# Shaping a minibinder against a DUF1249 protein

The target is a bacterial protein containing a DUF1249 domain. Its binding site spans several strands and neighboring loops, mixing hydrophobic and charged side chains. The structures and outcomes here are computed by a structural model, so they are plausible but experimentally untested.

Target sequence: MPHRFDISRIIALLKKNPLTSKVEILTLDEIERRGFYKLRCTLISSKYKLDIKYIKTENDFLYSYQLYANRDVARWDNEPHYPNLRNYPHHYHYKENVSASEFSGEPIEDIKKVFSLVSEIIDSI

Starting binder, 65 residues in three helices: MSEERRRRLEDLAFLVAAFIIMAARDNGTYDEEDVANLIDFAESQGFDPDDIRAAVRRAIEEHNQ

Predicted structure:
Amino acid sequence: MPHRFDISRIIALLKKNPLTSKVEILTLDEIERRGFYKLRCTLISSKYKLDIKYIKTENDFLYSYQLYANRDVARWDNEPHYPNLRNYPHHYHYKENVSASEFSGEPIEDIKKVFSLVSEIIDSI
Amino acid sequence: MSEERRRRLEDLAFLVAAFIIMAARDNGTYDEEDVANLIDFAESQGFDPDDIRAAVRRAIEEHNQ
């Protein structure tokens, strides 16, 4: 659970990243202590997009970072599917495998990790 | 059921409902396996899956009003 969730700060961070060409707000629904959000980053190569989803309640926080082009490429999320992985429930889907990820669930921190990994993935294709 | 437990049920139902609502907006549908996994998580928190599904339906209906 992030200490402080601030969607405006998250959007600003995404826009500031050199890999980002465009940020779209696709969903922003908030009621009291609950909310769900979807953002789309078009990357400078224009072929790749990063879809970002958040769902929060008082005590729960789900995130998803999905890198794709014509097909899905990579995904980082914390859906509680894989209890045997290190740093459960955080995990990473890449090349038909699921593995542990070192994400904390704090969006500002994790977005920096996502963009570093996205840069590596795109350079390796 | 206690107030605290009812609030927990409603929060878990919101997680599922929000997932469904966003998937429907994106694709016109949602992945049933993903929804089932979220319901399994809620069940692991001590709730009957039928109660969870009913709460999810209510949350979606309220969103659409």
């Amino acid at each position: 659970m992030p200490h402080r969730f601030d969607i405006s700060r998250i959007i600003a961070l995404l826009k500031k990243n050199p890999l980002t060409s465009k940020v779209e707000i696709l969903t922003l629904d908030e009621i009291e202590r609950r909310g769900f959000y979807k953002l789309r980053c078009t990357l400078i190569s224009s072929k790749y997009k990063l879809d970002i989803k958040y769902i929060k309640t008082e005590n729960d926080f789900l995130y998803s970072y999905q890198l794709y082009a014509n097909r899905d490429v990579a995904r980082w999320d914390n859906e509680p599917h894989y209890p045997n992985l290190r740093n459960y429930p955080h995990h990473y889907h890449y090349k038909e495998n699921v593995s542990a990820s070192e994400f904390s669930g704090e969006p500002i921190e994790d977005i920096k990790k996502v963009f570093s990994l996205v840069s590596e993935i795109i350079d390796s294709i | 059921m206690s107030e605290e437990r009812r609030r927990r049920l409603e929060d878990l139902a919101f997680l599922v409902a929000a997932f469904i609502i966003m998937a429907a907006r994106d694709n016109g549908t949602y992945d049933e396996e993903d929804v089932a996994n979220l319901i399994d998580f809620a069940e692991s928190q001590g709730f009957d899956p039928d109660d969870i599904r009913a709460a999810v339906r209510r949350a979606i209906e309220e969103h659409n009003q």

Each step makes substitutions in the incumbent, the best design so far, and is compared with it.

## Along the first two helices

Q: What does A18->I + I21->F + N37->R do?

A: Predicted binding is much weaker. The binder adopts a different pose, with positions 18 and 21 off target F36. Binder R37 trades a hydrogen bond to target H81 for a salt bridge to E79, but lies near the target's like-charged K53 and R75.

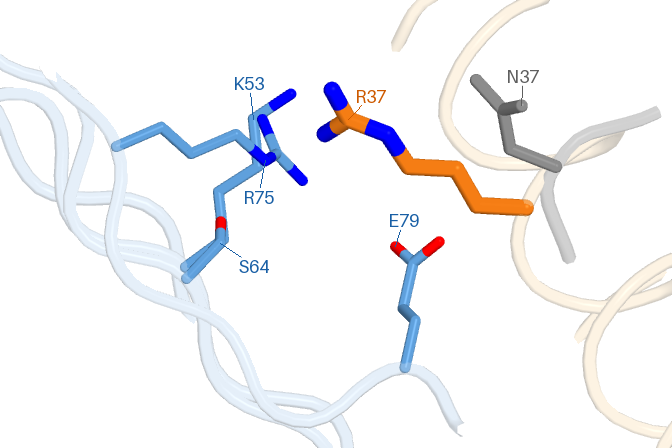
N37->R near target K53, R75 and E79, with the old binder laid onto the new pose (old side chain gray, new orange, target residues blue). Each close-up shows one of several predicted models, with close polar atoms joined by dashes; some don't hold up in repeat predictions, and the text doesn't count them.

Q: How does L15->E + F19->N + E33->R fare?

A: It comes out ahead in the prediction and becomes the incumbent. Where binder F19 only grazed the target, N19 hydrogen-bonds to target K53. Previously unengaged position 33 now forms a salt bridge with target D72. Binder E15 keeps leucine's packing on target I55, T57 and L62, despite like-charged D60 nearby. The new polar pairings may explain the gain, though neither is tested alone here.

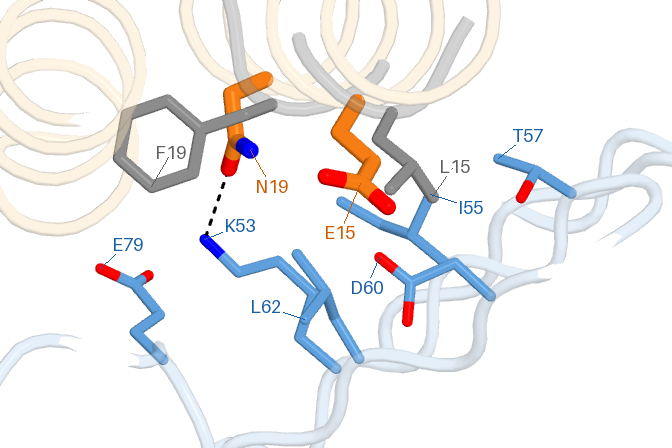
L15->E and F19->N with target K53, I55, T57, D60 and L62.

Q: What follows from E15->M + L38->Y + F41->M?

A: This is a far poorer predicted binder. Binder Y38 adds a hydrogen bond to target E79, but M15 leaves target I55 and T57. M41 only brushes target P80, whereas phenylalanine rested on P80 and H81. Lost packing may outweigh the new bond.

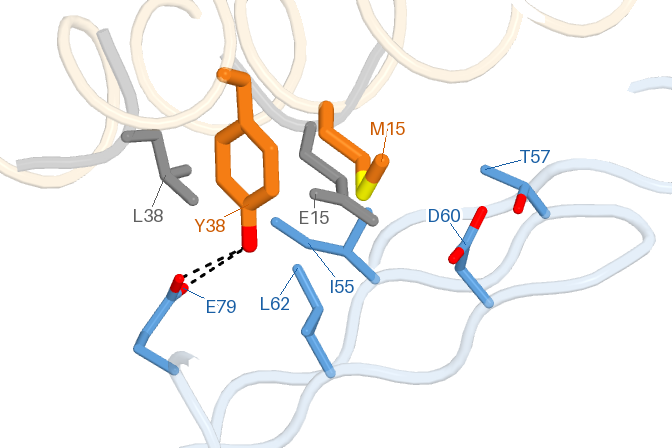
E15->M and L38->Y with target I55, T57, L62 and E79.

## Around the rim

Q: And E10->Q + D26->E + H63->Y?

A: It falls far behind in the prediction. Binder position 10 had little contact to lose, but E26 gives up aspartate's salt bridges to target K38 and R40. Y63, in the third helix, exchanges target D29 and F36 for I31. Keeping a charge does not guarantee keeping its partners.

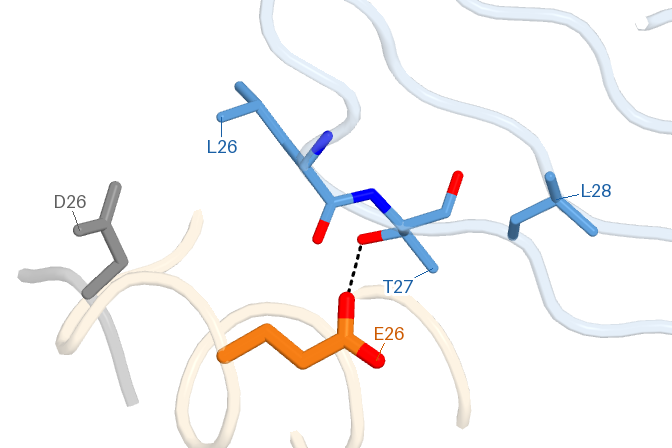
D26->E near target L26, T27 and L28, with the old binder laid onto the new pose.

Q: What happens with F41->P, in the second helix?

A: Predicted binding is much weaker. Packing on target P80 and H81 disappears and the pose shifts. Proline removes the aromatic ring and probably disturbs the helix too.

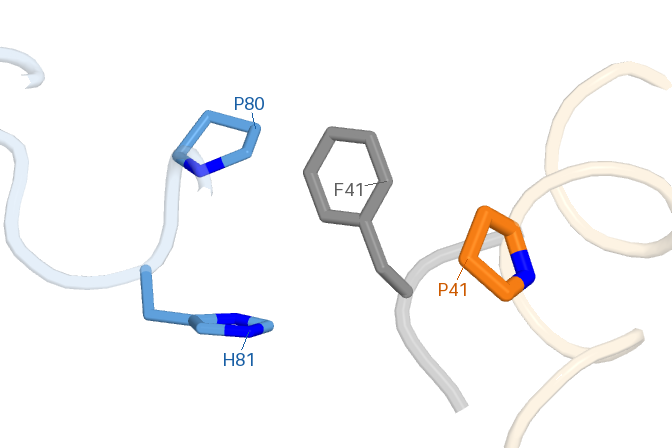
F41->P with target P80 and H81.

Q: What about Y30->Q, earlier in that helix?

A: The result is a better predicted binder, and it is carried forward. Tyrosine packed on target Q66, while glutamine reaches both Q66 and R75. A flexible polar side chain may fit this polar patch better, even though binder D26 loses its salt bridge to target R40.

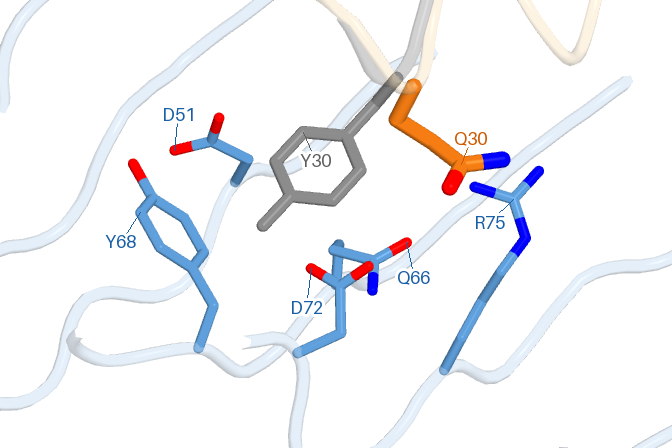
Y30->Q with target Q66 and R75.

## The strand face and its neighbors

Q: How does F14->M + R25->G + L38->H compare?

A: It comes out far behind in the prediction. Binder M14 loses phenylalanine's contacts with target G35 and I55. G25 forfeits a hydrogen bond to target T27 and a salt bridge to D29. H38 hydrogen-bonds to target E79 but leaves L62. Any of these losses could contribute.

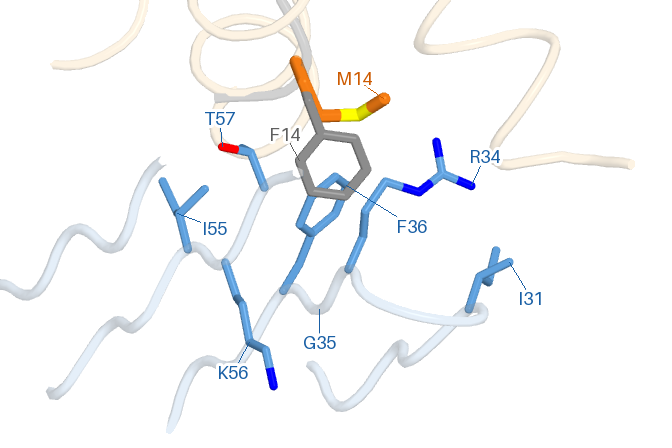
F14->M with target R34, G35, F36, I55 and T57.

Q: What does F41->N do?

A: Predicted binding is weaker. Asparagine only skims target P80 and H81, and binder L38 slips off target L62. A small polar group seems a poor replacement for a ring lying against proline.

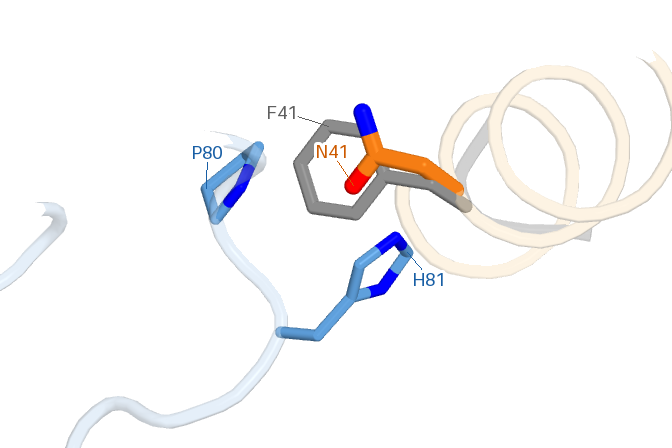
F41->N with target P80 and H81.

Q: And R33->Y, in the same helix?

A: This is a poorer predicted binder. The salt bridge to target D72 goes, and uncharged tyrosine finds no lasting partner. That suggests arginine contributed to the earlier three-substitution gain.

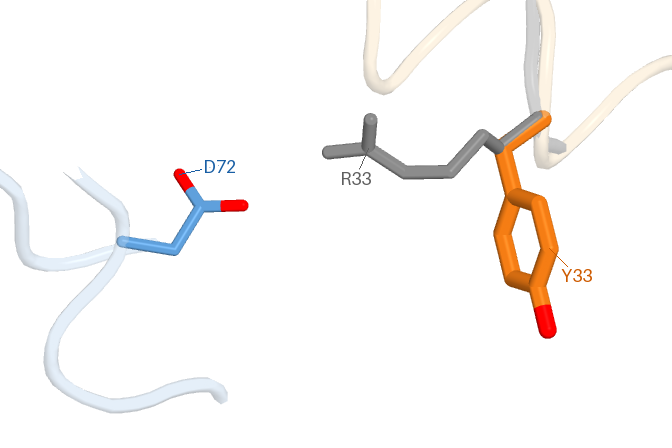
R33->Y with target D72.

Q: Where does F14->V + N19->Q + Q30->N land?

A: It lands far behind in the prediction. Of phenylalanine's broad footprint, binder V14 keeps only target R34. Q19 trades the hydrogen bond to target K53 for packing on F36, and N30 leaves target Q66 and R75. Side-chain length may matter at each position, but the effects cannot be separated.

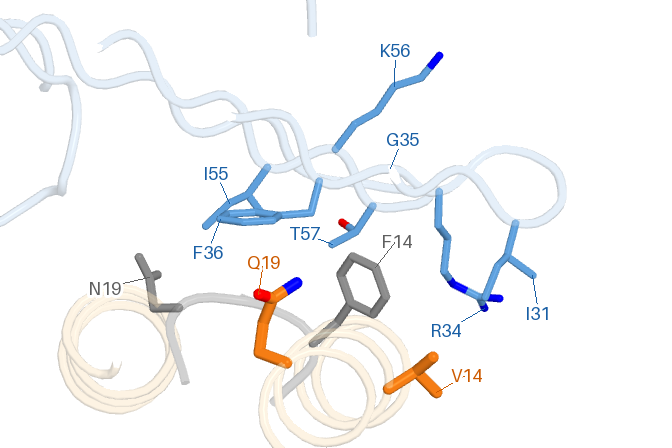
F14->V and N19->Q with target R34, F36, I55 and T57.

Q: What about F14->D alone?

A: Predicted binding is much weaker, and the model cannot place the binder reliably. Phenylalanine covered target R34, G35, F36, I55 and T57. A short, charged aspartate presumably cannot cover that partly hydrophobic surface.

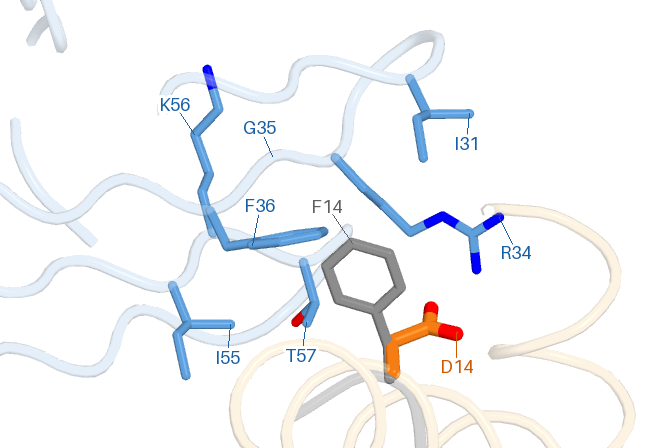
F14->D laid onto the earlier design's pose, with target R34, G35, F36, I55 and T57.

Q: How does A18->L, one turn along the first helix, fare?

A: It is a far poorer predicted binder. Leucine touches target F36 and I55 just as alanine did, but binder D11 loses target T57 and binder F14 loses target G35. The extra bulk probably nudges the helix out of its close fit.

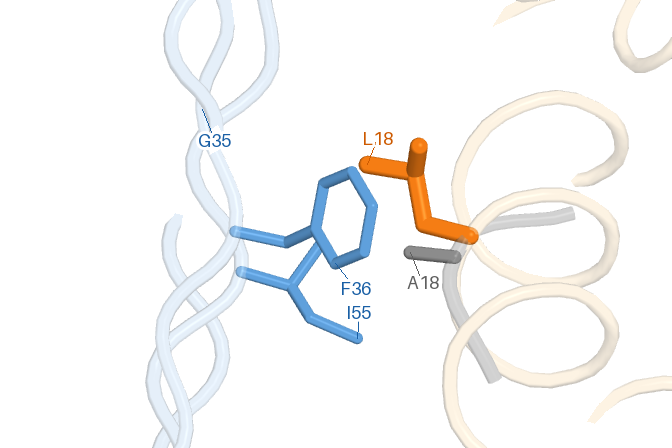
A18->L with target G35, F36 and I55.

Q: What follows from A18->L + Q30->N + L38->R?

A: The design comes out far behind in the prediction. Binder N30 hydrogen-bonds to target Q66 but loses R75, and R38 gains a salt bridge to target E79. The losses at target T57 and G35 recur, so binder L18 may be enough to explain the result.

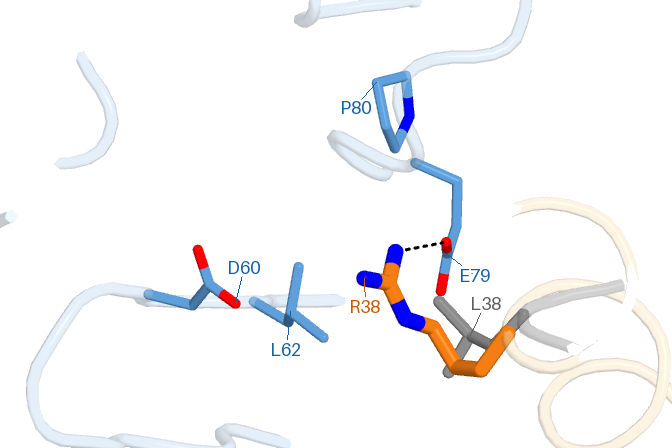
L38->R with target D60, L62, E79 and P80.

## Charged positions across the helices

Q: What does D31->G do in the second helix?

A: Predicted binding is weaker. Salt bridges to target K38 and K53 vanish, and binder Q30 and L38 also lose packing. Glycine removes the complementary charge and may loosen the helix.

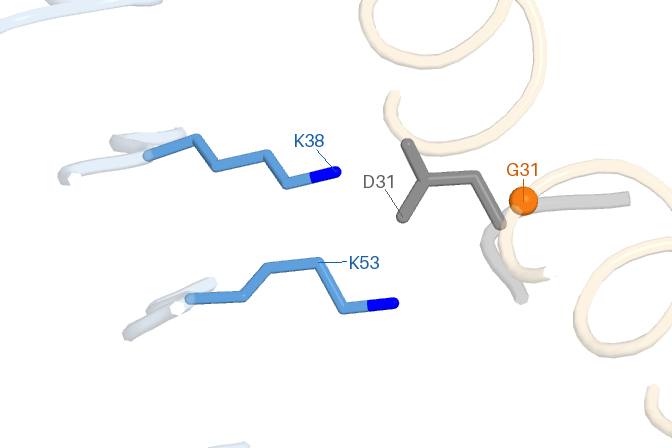
D31->G with target K38 and K53.

Q: And E62->P in the third?

A: It comes out behind in the prediction. Glutamate formed a salt bridge with target R34, whereas proline merely grazes target I31. Both the lost charge and helix strain could matter.

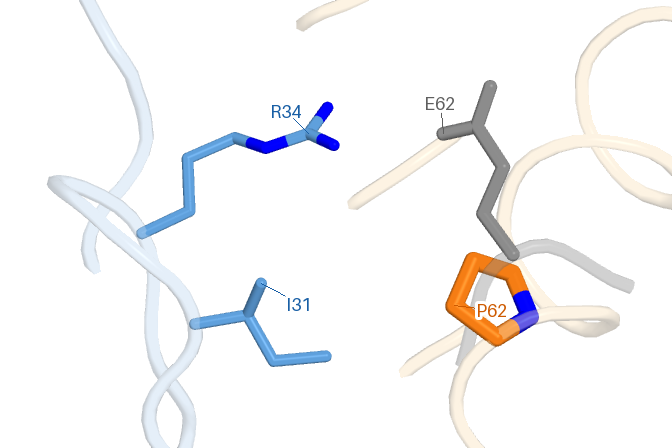
E62->P with target I31 and R34.

Q: How does E15->I, in the first helix, compare?

A: Predicted binding is about the same, and the incumbent stays. Isoleucine keeps the packing on target I55, T57 and L62, and rests on D60 without glutamate's like charge. However, binder D11 loses its hydrogen bond to target T57, so gains and losses may cancel.

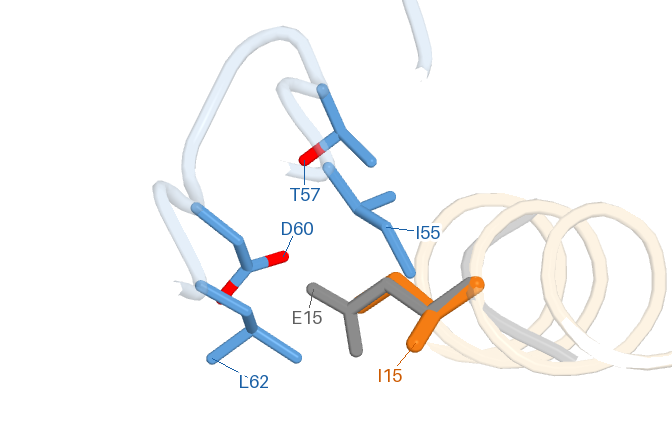
E15->I with target I55, T57, D60 and L62.

## What this target wants

The best design carries L15->E + F19->N + Y30->Q + E33->R. It is a far better predicted binder than the start, with a confidently modelled interface.

Final sequence: MSEERRRRLEDLAFEVAANIIMAARDNGTQDERDVANLIDFAESQGFDPDDIRAAVRRAIEEHNQ

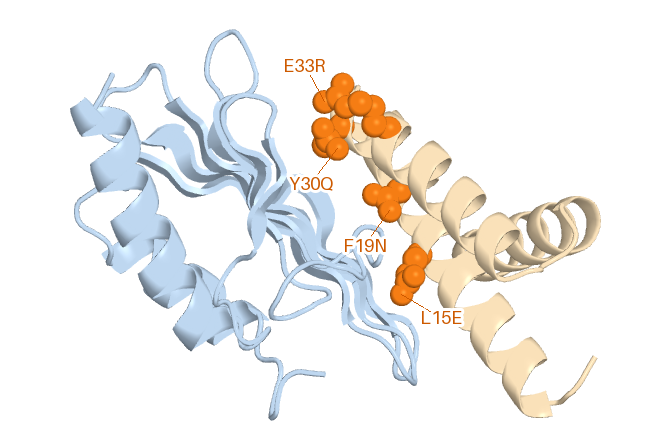
The final complex, with the target pale blue, the binder pale orange and side chains differing from the start as orange spheres.

The predictions favor a first helix lying close against target F36 and I55, with a broad aromatic ring at binder position 14 and a small alanine at 18. Binder I21 and M22 extend that packing, while position 15 accepts glutamate or isoleucine. On the second helix, they favor phenylalanine at 41 against target P80.

Around this core, they favor matched polar partners: binder Q30 with target Q66 and R75, binder D31 with target K38 and K53, binder R33 with target D72, and binder E62 with target R34. Binder N19, R25 and D26 also find polar partners, though none is tested alone.

The predictions discourage bulk at binder position 18, removing the rings at 14 or 41, and replacing these helical contact residues with proline or glycine.